An acidic surface poses a chemical problem for a binder: its carboxylates are comfortable in water, and covering them costs energy unless they receive new partners. The site considered here, on a membrane protein from Clostridium (possibly a single domain of it), was largely helical, with glutamate and aspartate interspersed among leucine, histidine and tyrosine.

Target sequence: MNQDEFLKILEKGLQGFSTDEKREILYDYEEHFCLGKENGKTTNEIIEELGNPLDIAKHYKSNRIAAINENPKNNYRENANSQNLNNNYIMI

The starting binder was a nanobody of 125 residues: QVQLQESGGGTVQPGGSLKLSCSAAPEITGRIGMMGWFRQAPGQEREFVAGILWDRGSTYYADSVKGRFTISRDNAMNAVYLQMNSVKAEDTAVYYCAASGPRRYSIRPEKYAYWGQGTQVTVSS

This is the structural model for those sequences.
């Protein structure tokens, strides 16, 4: 697997992310490949260190679910709506 | 609470040596992708200095410090060290320990989730 294949697999694993989100994520890995090569590492060594790009994508999906998007309904249950969910008033 | 705690900054002569330390709180060690050091001189952007992949132990250096600085990890202490040798005036900066989230291997400061308070390193004769 080469760098382009790694990044394509990673991008496919990020289905459901916006174009801007994908570009930002892929750029981080492009920079890591660049730094690794500057440090005398081969593409294969860098990929071995990074691991499976689908596992990376799964991790971003978990973080995205945990991170609040702008839709309040993700954490807006009809019984409580708070980012902290510590509202004494609505402990019904 | 304090998640990354730095120590070891100070004043050092050109050509001298200094060792920086950073400890990670136990509750974040399972969530680190890359841990290392950034630095910021007055009027400059924060720049990557050195980093270590938490799981693999592989090390990465900026060109400006290659051959002079060494990053290492102490698994028992959940700590990362930066050994600074042959220091130059250009190395004068505030040094920040930083850690990224799991499987995040960026060298961009805005991608790091955890930051120390910073420790001043001053290289002066």
């Amino acid at each position: 697997m080469n760098q382009d294949e790694f990044l394509k697999i990673l991008e496919k694993g990020l289905q459901g992310f916006s174009t801007d989100e994908k570009r930002e994520i892929l750029y981080d890995y492009e920079e890591h490949f660049c730094l690794g090569k500057e440090n005398g590492k081969t593409t294969n060594e860098i990929i071995e260190e990074l691991g499976n790009p689908l596992d990376i994508a799964k991790h971003y999906k978990s973080n995205r679910i945990a991170a609040i998007n702008e839709n309040p309904k993700n954490n807006y249950r009809e019984n409580a709506n708070s980012q902290n969910l510590n509202n004494n008033y609505i402990m019904i | 609470q304090v998640q990354l705690q730095e120590s070891g900054g100070g004043t050092v002569q050109p050509g001298g040596s200094l060792k920086l330390s950073c400890s990670a709180a136990p509750e974040i060690t399972g969530r680190i992708g890359m841990m290392g050091w950034f630095r910021q001189a007055p009027g400059q952007e924060r720049e990557f200095v050195a980093g270590i992949l938490w799981d693999r132990g592989s090390t990465y250096y900026a060109d400006s410090v290659k051959g002079r600085f060494t990053i290492s990890r102490d698994n028992a202490m959940n700590a990362v060290y930066l050994q600074m040798n042959s220091v130059k005036a250009e190395d004068t900066a505030v040094y920040y320990c930083a850690a990224s989230g799991p499987r995040r291997y960026s060298i961009r400061p805005e991608k790091y989730a955890y930051w120390g308070q910073g420790t001043q390193v001053t290289v002066s004769s």

All structures and changes in binding described here were predicted by computation, and none was measured. Residues are numbered sequentially along each chain, not by an antibody scheme. Each mutant was made from the best design so far, called the current lead, and compared with it.

## Mutant 1: R56S and Y60D

Both substitutions fell in the binder's CDR2 loop. Arg56 had hydrogen-bonded to the backbone of target Glu48. Binder Tyr60 had hydrogen-bonded to target His32 and Glu49 while resting against His32, Leu35, Gly36 and Lys41.

Against the current lead, R56S with Y60D likely lost on predicted binding and was discarded. No reliable bound arrangement emerged. Replacing a broad ring with a carboxylate near target Glu49 was plausibly costly, although the substitutions were not separated.

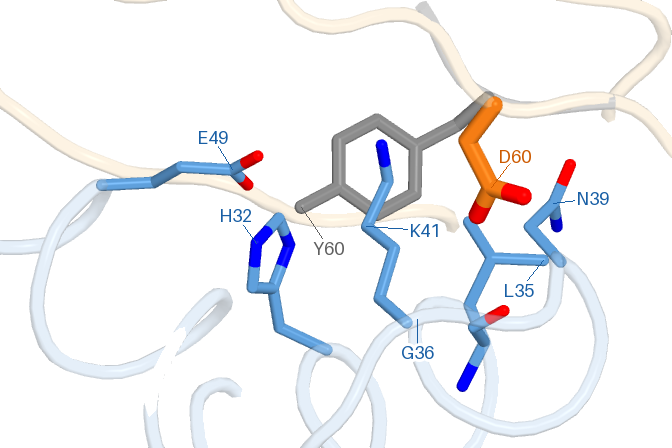
Y60D laid onto the earlier pose near target His32, Leu35 and Glu49, with the old side chain gray, the new one orange and target residues blue. Here and below, any dashes link polar atoms that lie close in one sampled model; the description keeps to bonds found in a majority of the models.

## Mutant 2: P102Q and K111N

In the binder's CDR3 loop, Pro102 had touched target His59 and hydrogen-bonded to it through the backbone. Binder Lys111 had formed salt bridges with target Glu24 and Asp28.

P102Q and K111N left the nanobody about as good a binder in the prediction, and the lead stayed. Gln102 still lay against target His59 without the hydrogen bond, Asn111 hydrogen-bonded to target Asp28, and binder Ile107 lost contact with target Glu31. A neutral amide may have partly replaced the charge pairing.

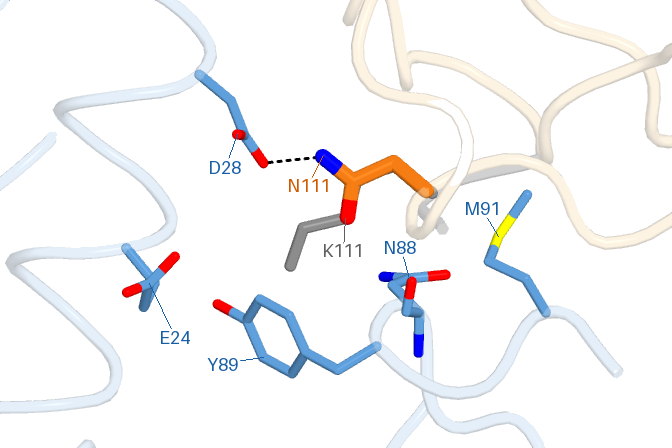
K111N beside target Glu24 and Asp28.

## Mutant 3: S58R

Binder Ser58, in CDR2, had sat against target Glu49 and hydrogen-bonded to it. As a result of S58R, predicted affinity decreased, and the mutant was dropped.

Arg58 could not be placed with confidence. Although arginine complements glutamate in charge, it may have been too long for a spot where a short hydroxyl already reached its partner.

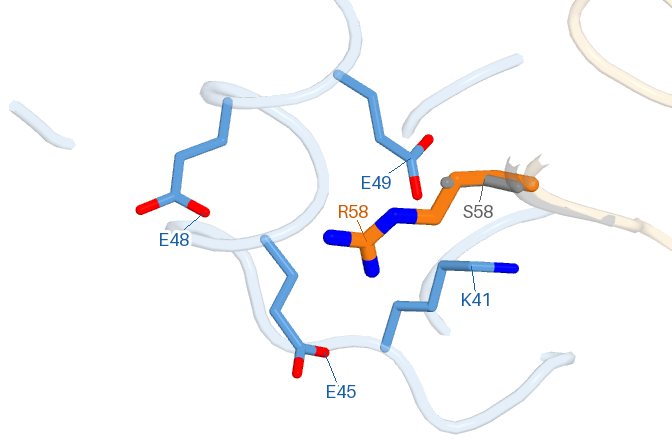
S58R near target Lys41, Glu45, Glu48 and Glu49.

## Mutant 4: Y60K and R108S

Y60K replaced the binder ring that had covered target His32 and Leu35. R108S removed a CDR3 arginine that had paired with target Asp28 and lain along Tyr27 and Glu31.

With these substitutions, the modelled association seemed to deteriorate, so neither was kept. The binding geometry was uncertain, and lost aromatic packing, a lost salt bridge or both could have been responsible.

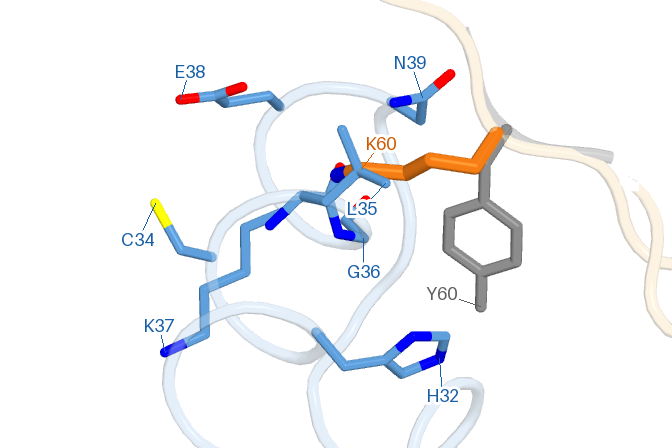
Y60K laid onto the earlier pose near target His32, Leu35, Gly36 and Asn39.

## Mutant 5: Y60K

Here Y60K appeared alone, removing the binder tyrosine that had linked target His32 and Glu49. Carrying it, the binder was impaired in predicted binding relative to the current lead, which was retained.

No dependable pose was found, even with binder Arg108 present. A flexible lysine probably could not reproduce the combination of a flat packing surface and a precisely held hydroxyl.

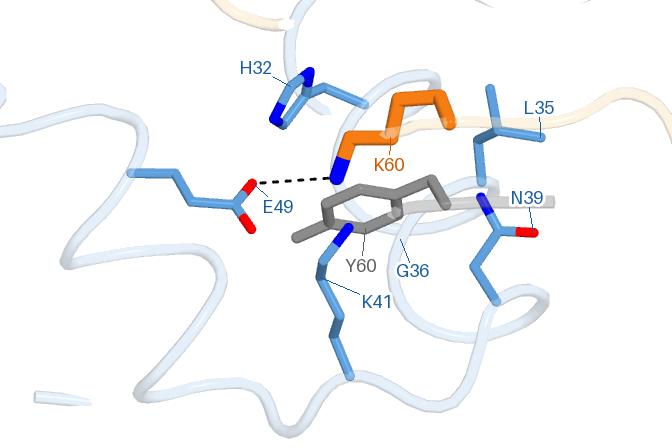
Y60K among target His32, Leu35, Lys41 and Glu49.

## Mutant 6: Y105R and S106Y

In CDR3, binder Tyr105 had nestled among target Tyr29, His32 and Leu50, with a backbone hydrogen bond to His32. Its neighbour Ser106 had touched target Asp28.

With Y105R and S106Y, the prediction was that the binder might well bind less avidly, and the pair was set aside. The new contacts were unresolved. A charge in a partly apolar patch, or a bulky ring in place of serine, could have disturbed the loop's fit.

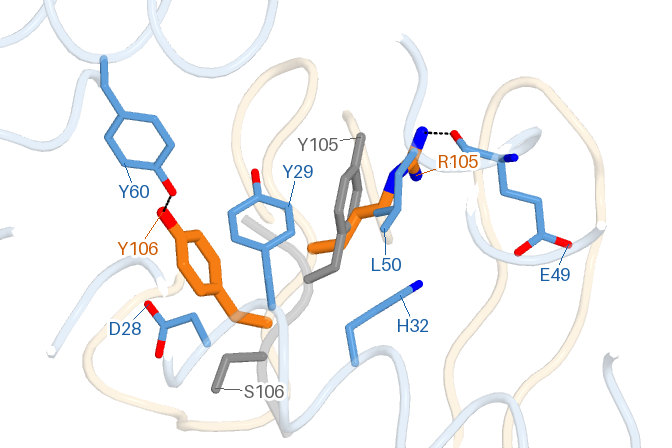
Y105R and S106Y near target Asp28, Tyr29, His32 and Leu50.

## Mutant 7: S58T and P102F

S58T added a methyl group to the binder serine that had bonded to target Glu49. P102F put an aromatic side chain where proline had met target His59.

Against the current lead, the pair likely lost on computed binding and was not carried forward. The complex was too uncertain to assign contacts. Crowding at binder position 58 and loss of proline's backbone restraint were both possible causes.

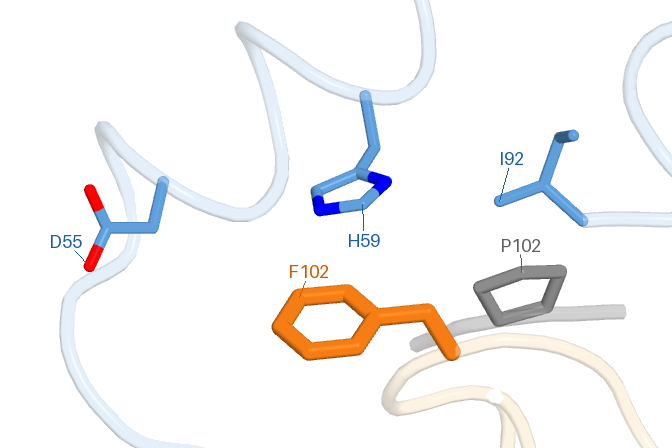
P102F near target Asp55, His59 and Ile92.

## Mutant 8: Y60V and Y105R

These substitutions replaced binder Tyr60 and Tyr105, both of which had leaned on target His32. Y60V with Y105R left the nanobody a weaker predicted binder, and the lead stood.

No convincing pose resulted. Valine is hydrophobic but lacks tyrosine's reach and hydroxyl, while arginine may have been poorly suited to the area around target Leu50. Their separate costs remained unknown.

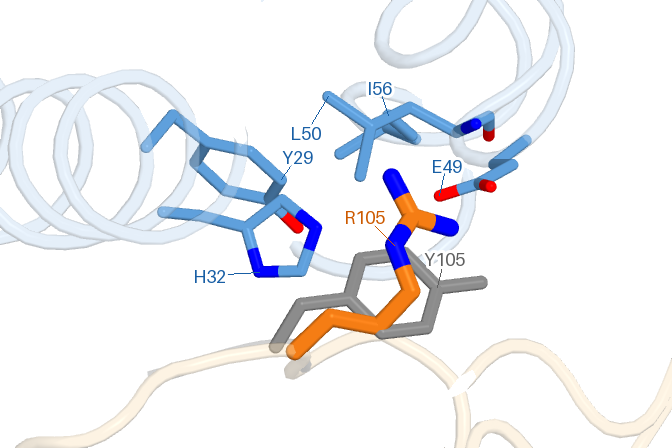
Y105R laid onto the earlier pose near target Tyr29, His32 and Leu50.

## Mutant 9: R56N

Binder Arg56 had hydrogen-bonded to the backbone of target Glu48. After R56N, predicted affinity roughly held, and the lead was not replaced.

Asn56 bonded instead to the backbone of the adjacent target Glu49. A backbone partner needs no complementary charge, which may explain why a neutral amide served about as well.

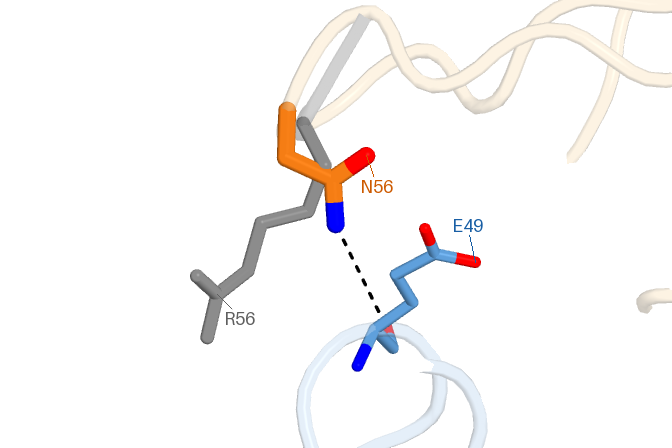
R56N beside target Glu49, with the old binder laid onto the new pose.

## Mutant 10: K111E

K111E reversed the charge of the binder lysine that had paired with target Glu24 and Asp28. With this substitution, the computed association seemed to deteriorate, and the lysine stayed.

The mutant had no well-defined placement, but repulsion between carboxylates was a likely cause. Asparagine had been tolerated here alongside P102Q, suggesting that reversing the charge cost more than removing it.

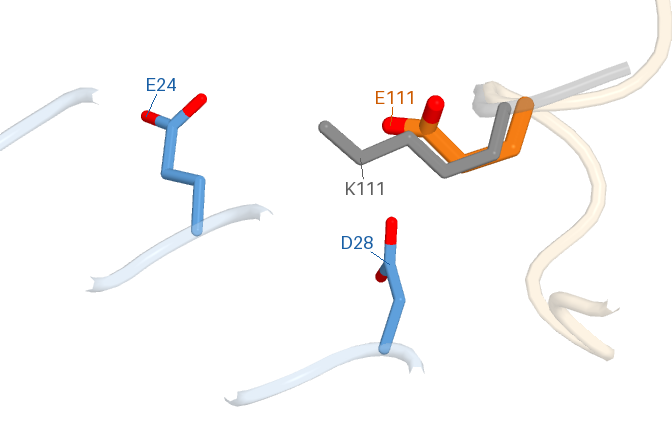
K111E beside target Glu24 and Asp28.

## Mutant 11: R103K and I107Y

In CDR3, binder Arg103 had hydrogen-bonded through its backbone to target Tyr29, bonded to the backbone of Leu50, and touched Ile56 and His59. Binder Ile107 had rested on target Glu31 and Leu35.

Carrying R103K and I107Y, the binder was improved in predicted binding and became the current lead. In a shifted pose, Lys103 kept the arginine's contacts except the bond to target Leu50. Tyr107 retained the isoleucine's partners and added packing and a hydrogen bond to target His32, while binder Tyr105 lost its backbone bond to that histidine. The larger reach at position 107 may have helped, but neither substitution was tested alone.

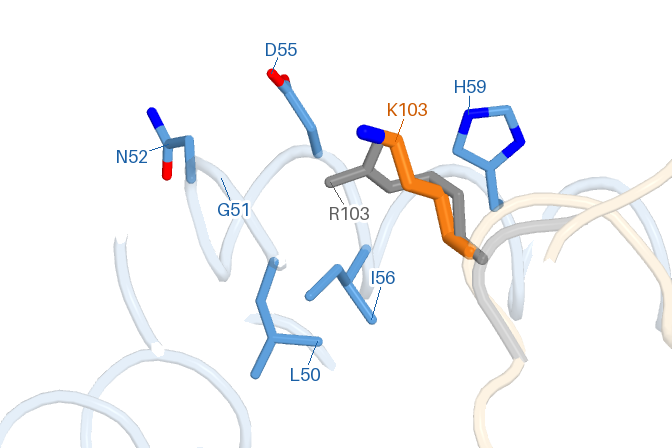
R103K near target Leu50, Ile56 and His59.

## Mutant 12: Y105W and K111L

Binder Tyr105 had still contacted target Tyr29, His32 and Leu50, and binder Lys111 had kept its salt bridges to target Glu24 and Asp28. With Y105W and K111L, the modelled binder might well have bound less avidly, so the lead remained.

As the pose moved, Trp105 settled against target His32 and Leu35 and made a backbone hydrogen bond to His32. Leu111 only grazed target Asp28. Losing the salt bridges was a plausible cost, although the larger ring could also have contributed.

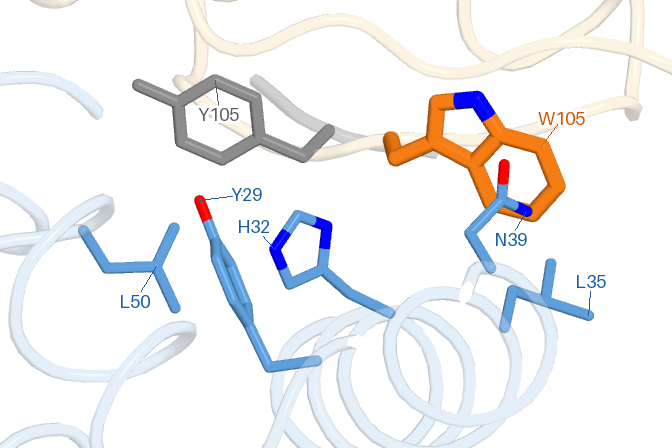
Y105W among target Tyr29, His32, Leu35 and Leu50.

## Mutant 13: Y105L

Y105L put a smaller, aliphatic side chain where the binder's ring had met target Tyr29, His32 and Leu50. Against the current lead, it likely won on predicted binding and was carried forward.

Leu105 gave up that packing but regained the backbone hydrogen bond to target His32. The binder shifted, bringing its Tyr60 against target Asn39, its Pro102 against the target's own Tyr60, and its Lys103 into a bond with the backbone of target Leu50. Binder Asp63 also moved away from the like charge of target Glu38, though contacts with target Lys41 and His59 were lost.

A smaller side chain may have allowed better seating. However, the same surrounding changes had accompanied Y105W with K111L, so they did not by themselves explain the gain.

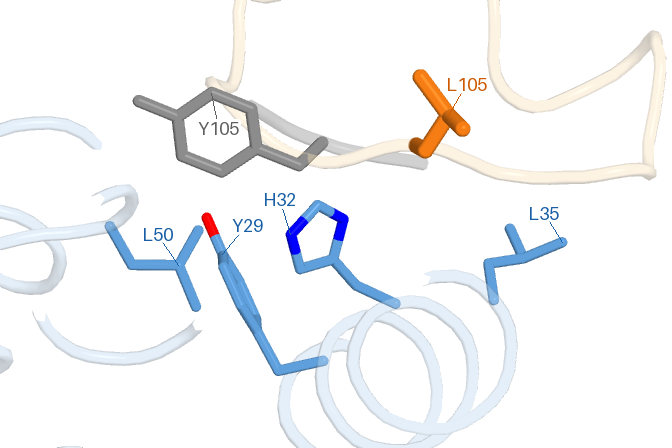
Y105L among target Tyr29, His32, Leu35 and Leu50.

## Mutant 14: S58R

S58R recurred in the new lead, where binder Ser58 had still hydrogen-bonded to target Glu49. It left the nanobody a weaker binder in the prediction and was discarded.

Arg58 touched target Glu49 without bonding to it. Binder Tyr60 lost contact with target Leu35, and binder Tyr107 lost a hydrogen bond to target Glu38. As before, geometry apparently mattered more than opposite charges.

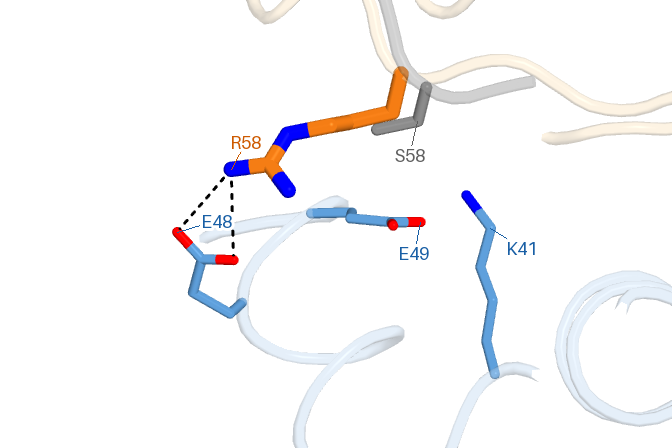
S58R near target Lys41, Glu48 and Glu49.

## Mutant 15: K103A

In the current lead, binder Lys103 had lain against target Leu50 and hydrogen-bonded to the backbones of Glu49 and Leu50. As a result of K103A, predicted affinity decreased sharply, and lysine was retained.

Ala103 touched target His59 and Tyr60 in an altered pose. Binder Pro102 lost its packing against target Tyr60, as did binder Arg104 against target Asp28 and His32. Lysine's long reach to backbone carbonyls had probably anchored this part of CDR3.

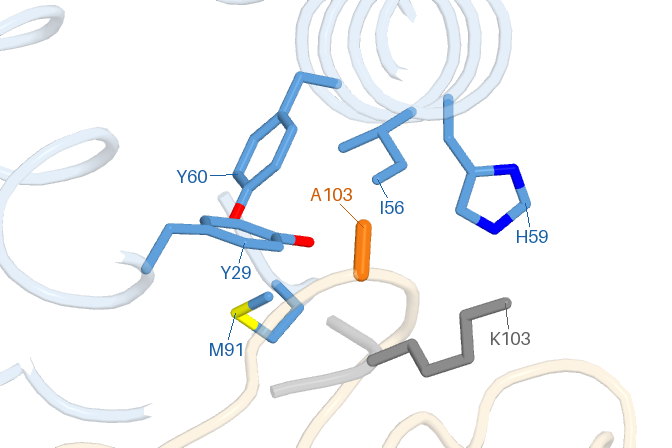
K103A near target Tyr29, His59 and Tyr60, with the old binder laid onto the new pose.

## Mutant 16: S106R and E110D

Binder Ser106 had by now formed a hydrogen bond to target Glu31, whereas binder Glu110, also in CDR3, had no consistent target partner. With S106R and E110D, the modelled association seemed to deteriorate greatly, and both were dropped.

No trustworthy pose remained. Arginine may have crowded a close polar contact, though an effect of Asp110 on the loop's shape could not be excluded.

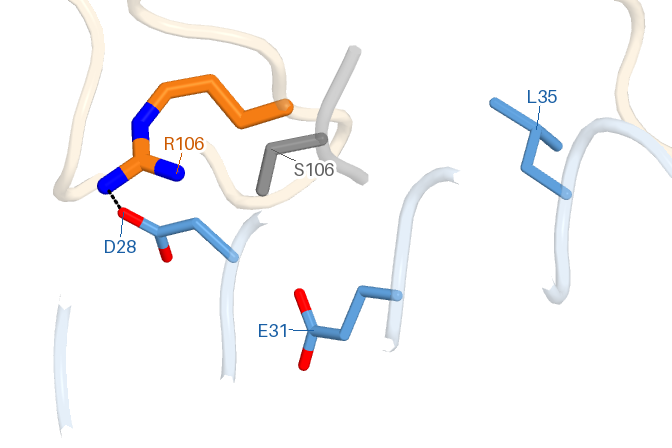
S106R near target Asp28, Glu31 and Leu35.

## Mutant 17: Y107P

Binder Tyr107 had rested on target Leu35 and hydrogen-bonded to Glu38, with its backbone bonded to Glu31. Carrying Y107P, the binder was improved in computed binding and became the current lead.

Pro107 lay against target Glu31 without those hydrogen bonds. The pose shifted so that binder Arg108 also touched Glu31 and the backbone of binder Thr59 bonded to target Lys41, while binder Ser58 lost its bond to target Glu49. These contacts did not clearly explain the gain; proline may have stiffened the loop in a useful shape.

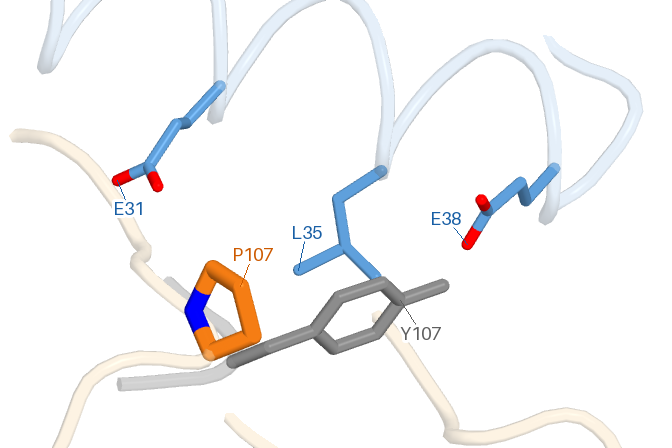
Y107P near target Glu31, Leu35 and Glu38.

## Mutant 18: L53Q and K103W

Binder Leu53, in CDR2, had touched target His32 and Glu49. Binder Lys103 had lain against target Leu50 and bonded to its backbone, while its own backbone bonded to target Tyr29.

With L53Q and K103W, the prediction suggested that the binder might well bind less avidly, and the lead was kept. In the shifted complex, Gln53 merely brushed target Glu49 and Leu50. Trp103 spread over target Leu50, Asp55, Ile56 and His59, keeping the Leu50 bond but losing that to Tyr29. The broader contact apparently did not repay the loss of leucine's packing, lysine's charge or both.

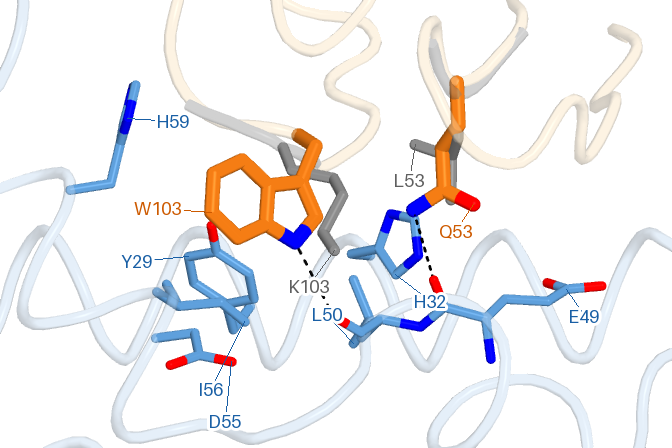
K103W and L53Q near target His32, Glu49, Leu50 and His59.

## Mutant 19: P102Y and S106T

Binder Pro102 had rested against target Tyr60, and binder Ser106 had hydrogen-bonded to target Glu31. Against the current lead, P102Y with S106T likely won on predicted binding, and both were kept.

Tyr102 contacted target His59 and Tyr60 and hydrogen-bonded to Asn63. Thr106 preserved the bond to target Glu31 and added packing there. As the pose adjusted, binder Arg56 formed a salt bridge with target Glu48 and binder Ser58 regained its bond to target Glu49, although binder Leu53 and Arg56 left Glu49 and Thr59 released target Lys41.

Both new side chains combined packing with a hydroxyl, and either could have driven the gain. Phenylalanine at position 102 had fared differently, but it lacked the hydroxyl and had come with S58T in an earlier lead.

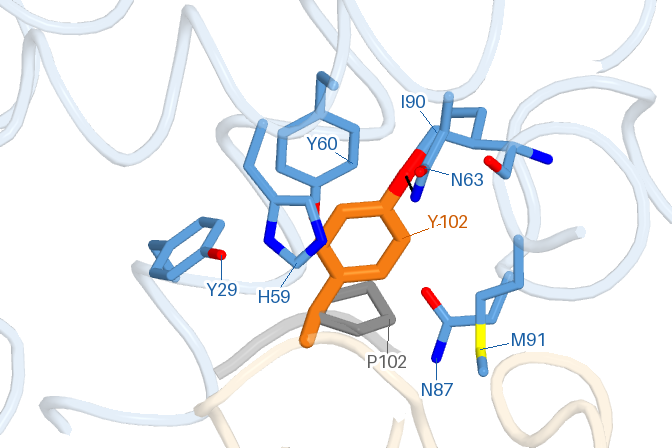
P102Y near target His59, Tyr60 and Asn63.

## The resulting design

The best design overall was mutant 19: QVQLQESGGGTVQPGGSLKLSCSAAPEITGRIGMMGWFRQAPGQEREFVAGILWDRGSTYYADSVKGRFTISRDNAMNAVYLQMNSVKAEDTAVYYCAASGYKRLTPRPEKYAYWGQGTQVTVSS

It differed from the start by P102Y, R103K, Y105L, S106T and I107P, the last reached by way of tyrosine. All lay in CDR3. Its predicted binding was far better than that of the starting nanobody, and its modelled interface was well defined.

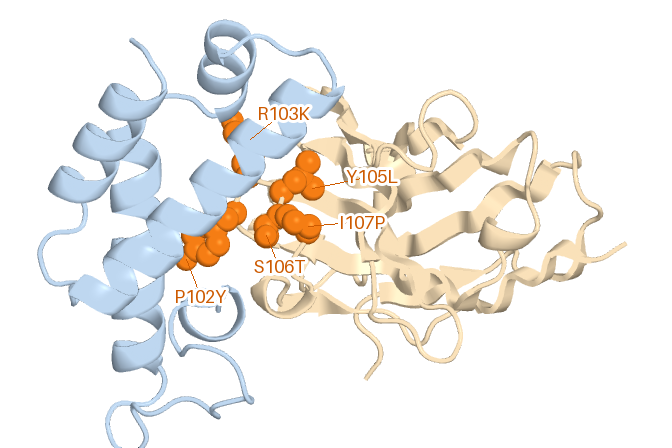
The whole final complex, with the target pale blue, the binder pale orange and side chains that differ from the start as orange spheres.

## What this target wanted from a binder

In CDR2, the predictions favored tyrosine at binder position 60, spanning target His32, Leu35 and Glu49, and a small serine at 58 beside that glutamate. Position 56 accepted either arginine or asparagine in the starting design. In CDR3, binder Arg104, Arg108 and Lys111 supplied positive charge to the acidic stretch of target Glu24, Asp28 and Glu31, while a long donor, lysine, at binder position 103 reached the target backbone around Glu49.

Among those charges, the predictions favored leucine at binder position 105, proline at 107, and tyrosine at 102 together with threonine at 106. They disfavored arginine at 58, lysine at 60, alanine at 103 and glutamate at 111. On the weaker evidence of paired substitutions, they also argued against other replacements of binder Tyr60, arginine at 105 and bulky residues at 106. Despite the target's acidity, positive charge appeared useful only where the side chain carrying it also fitted.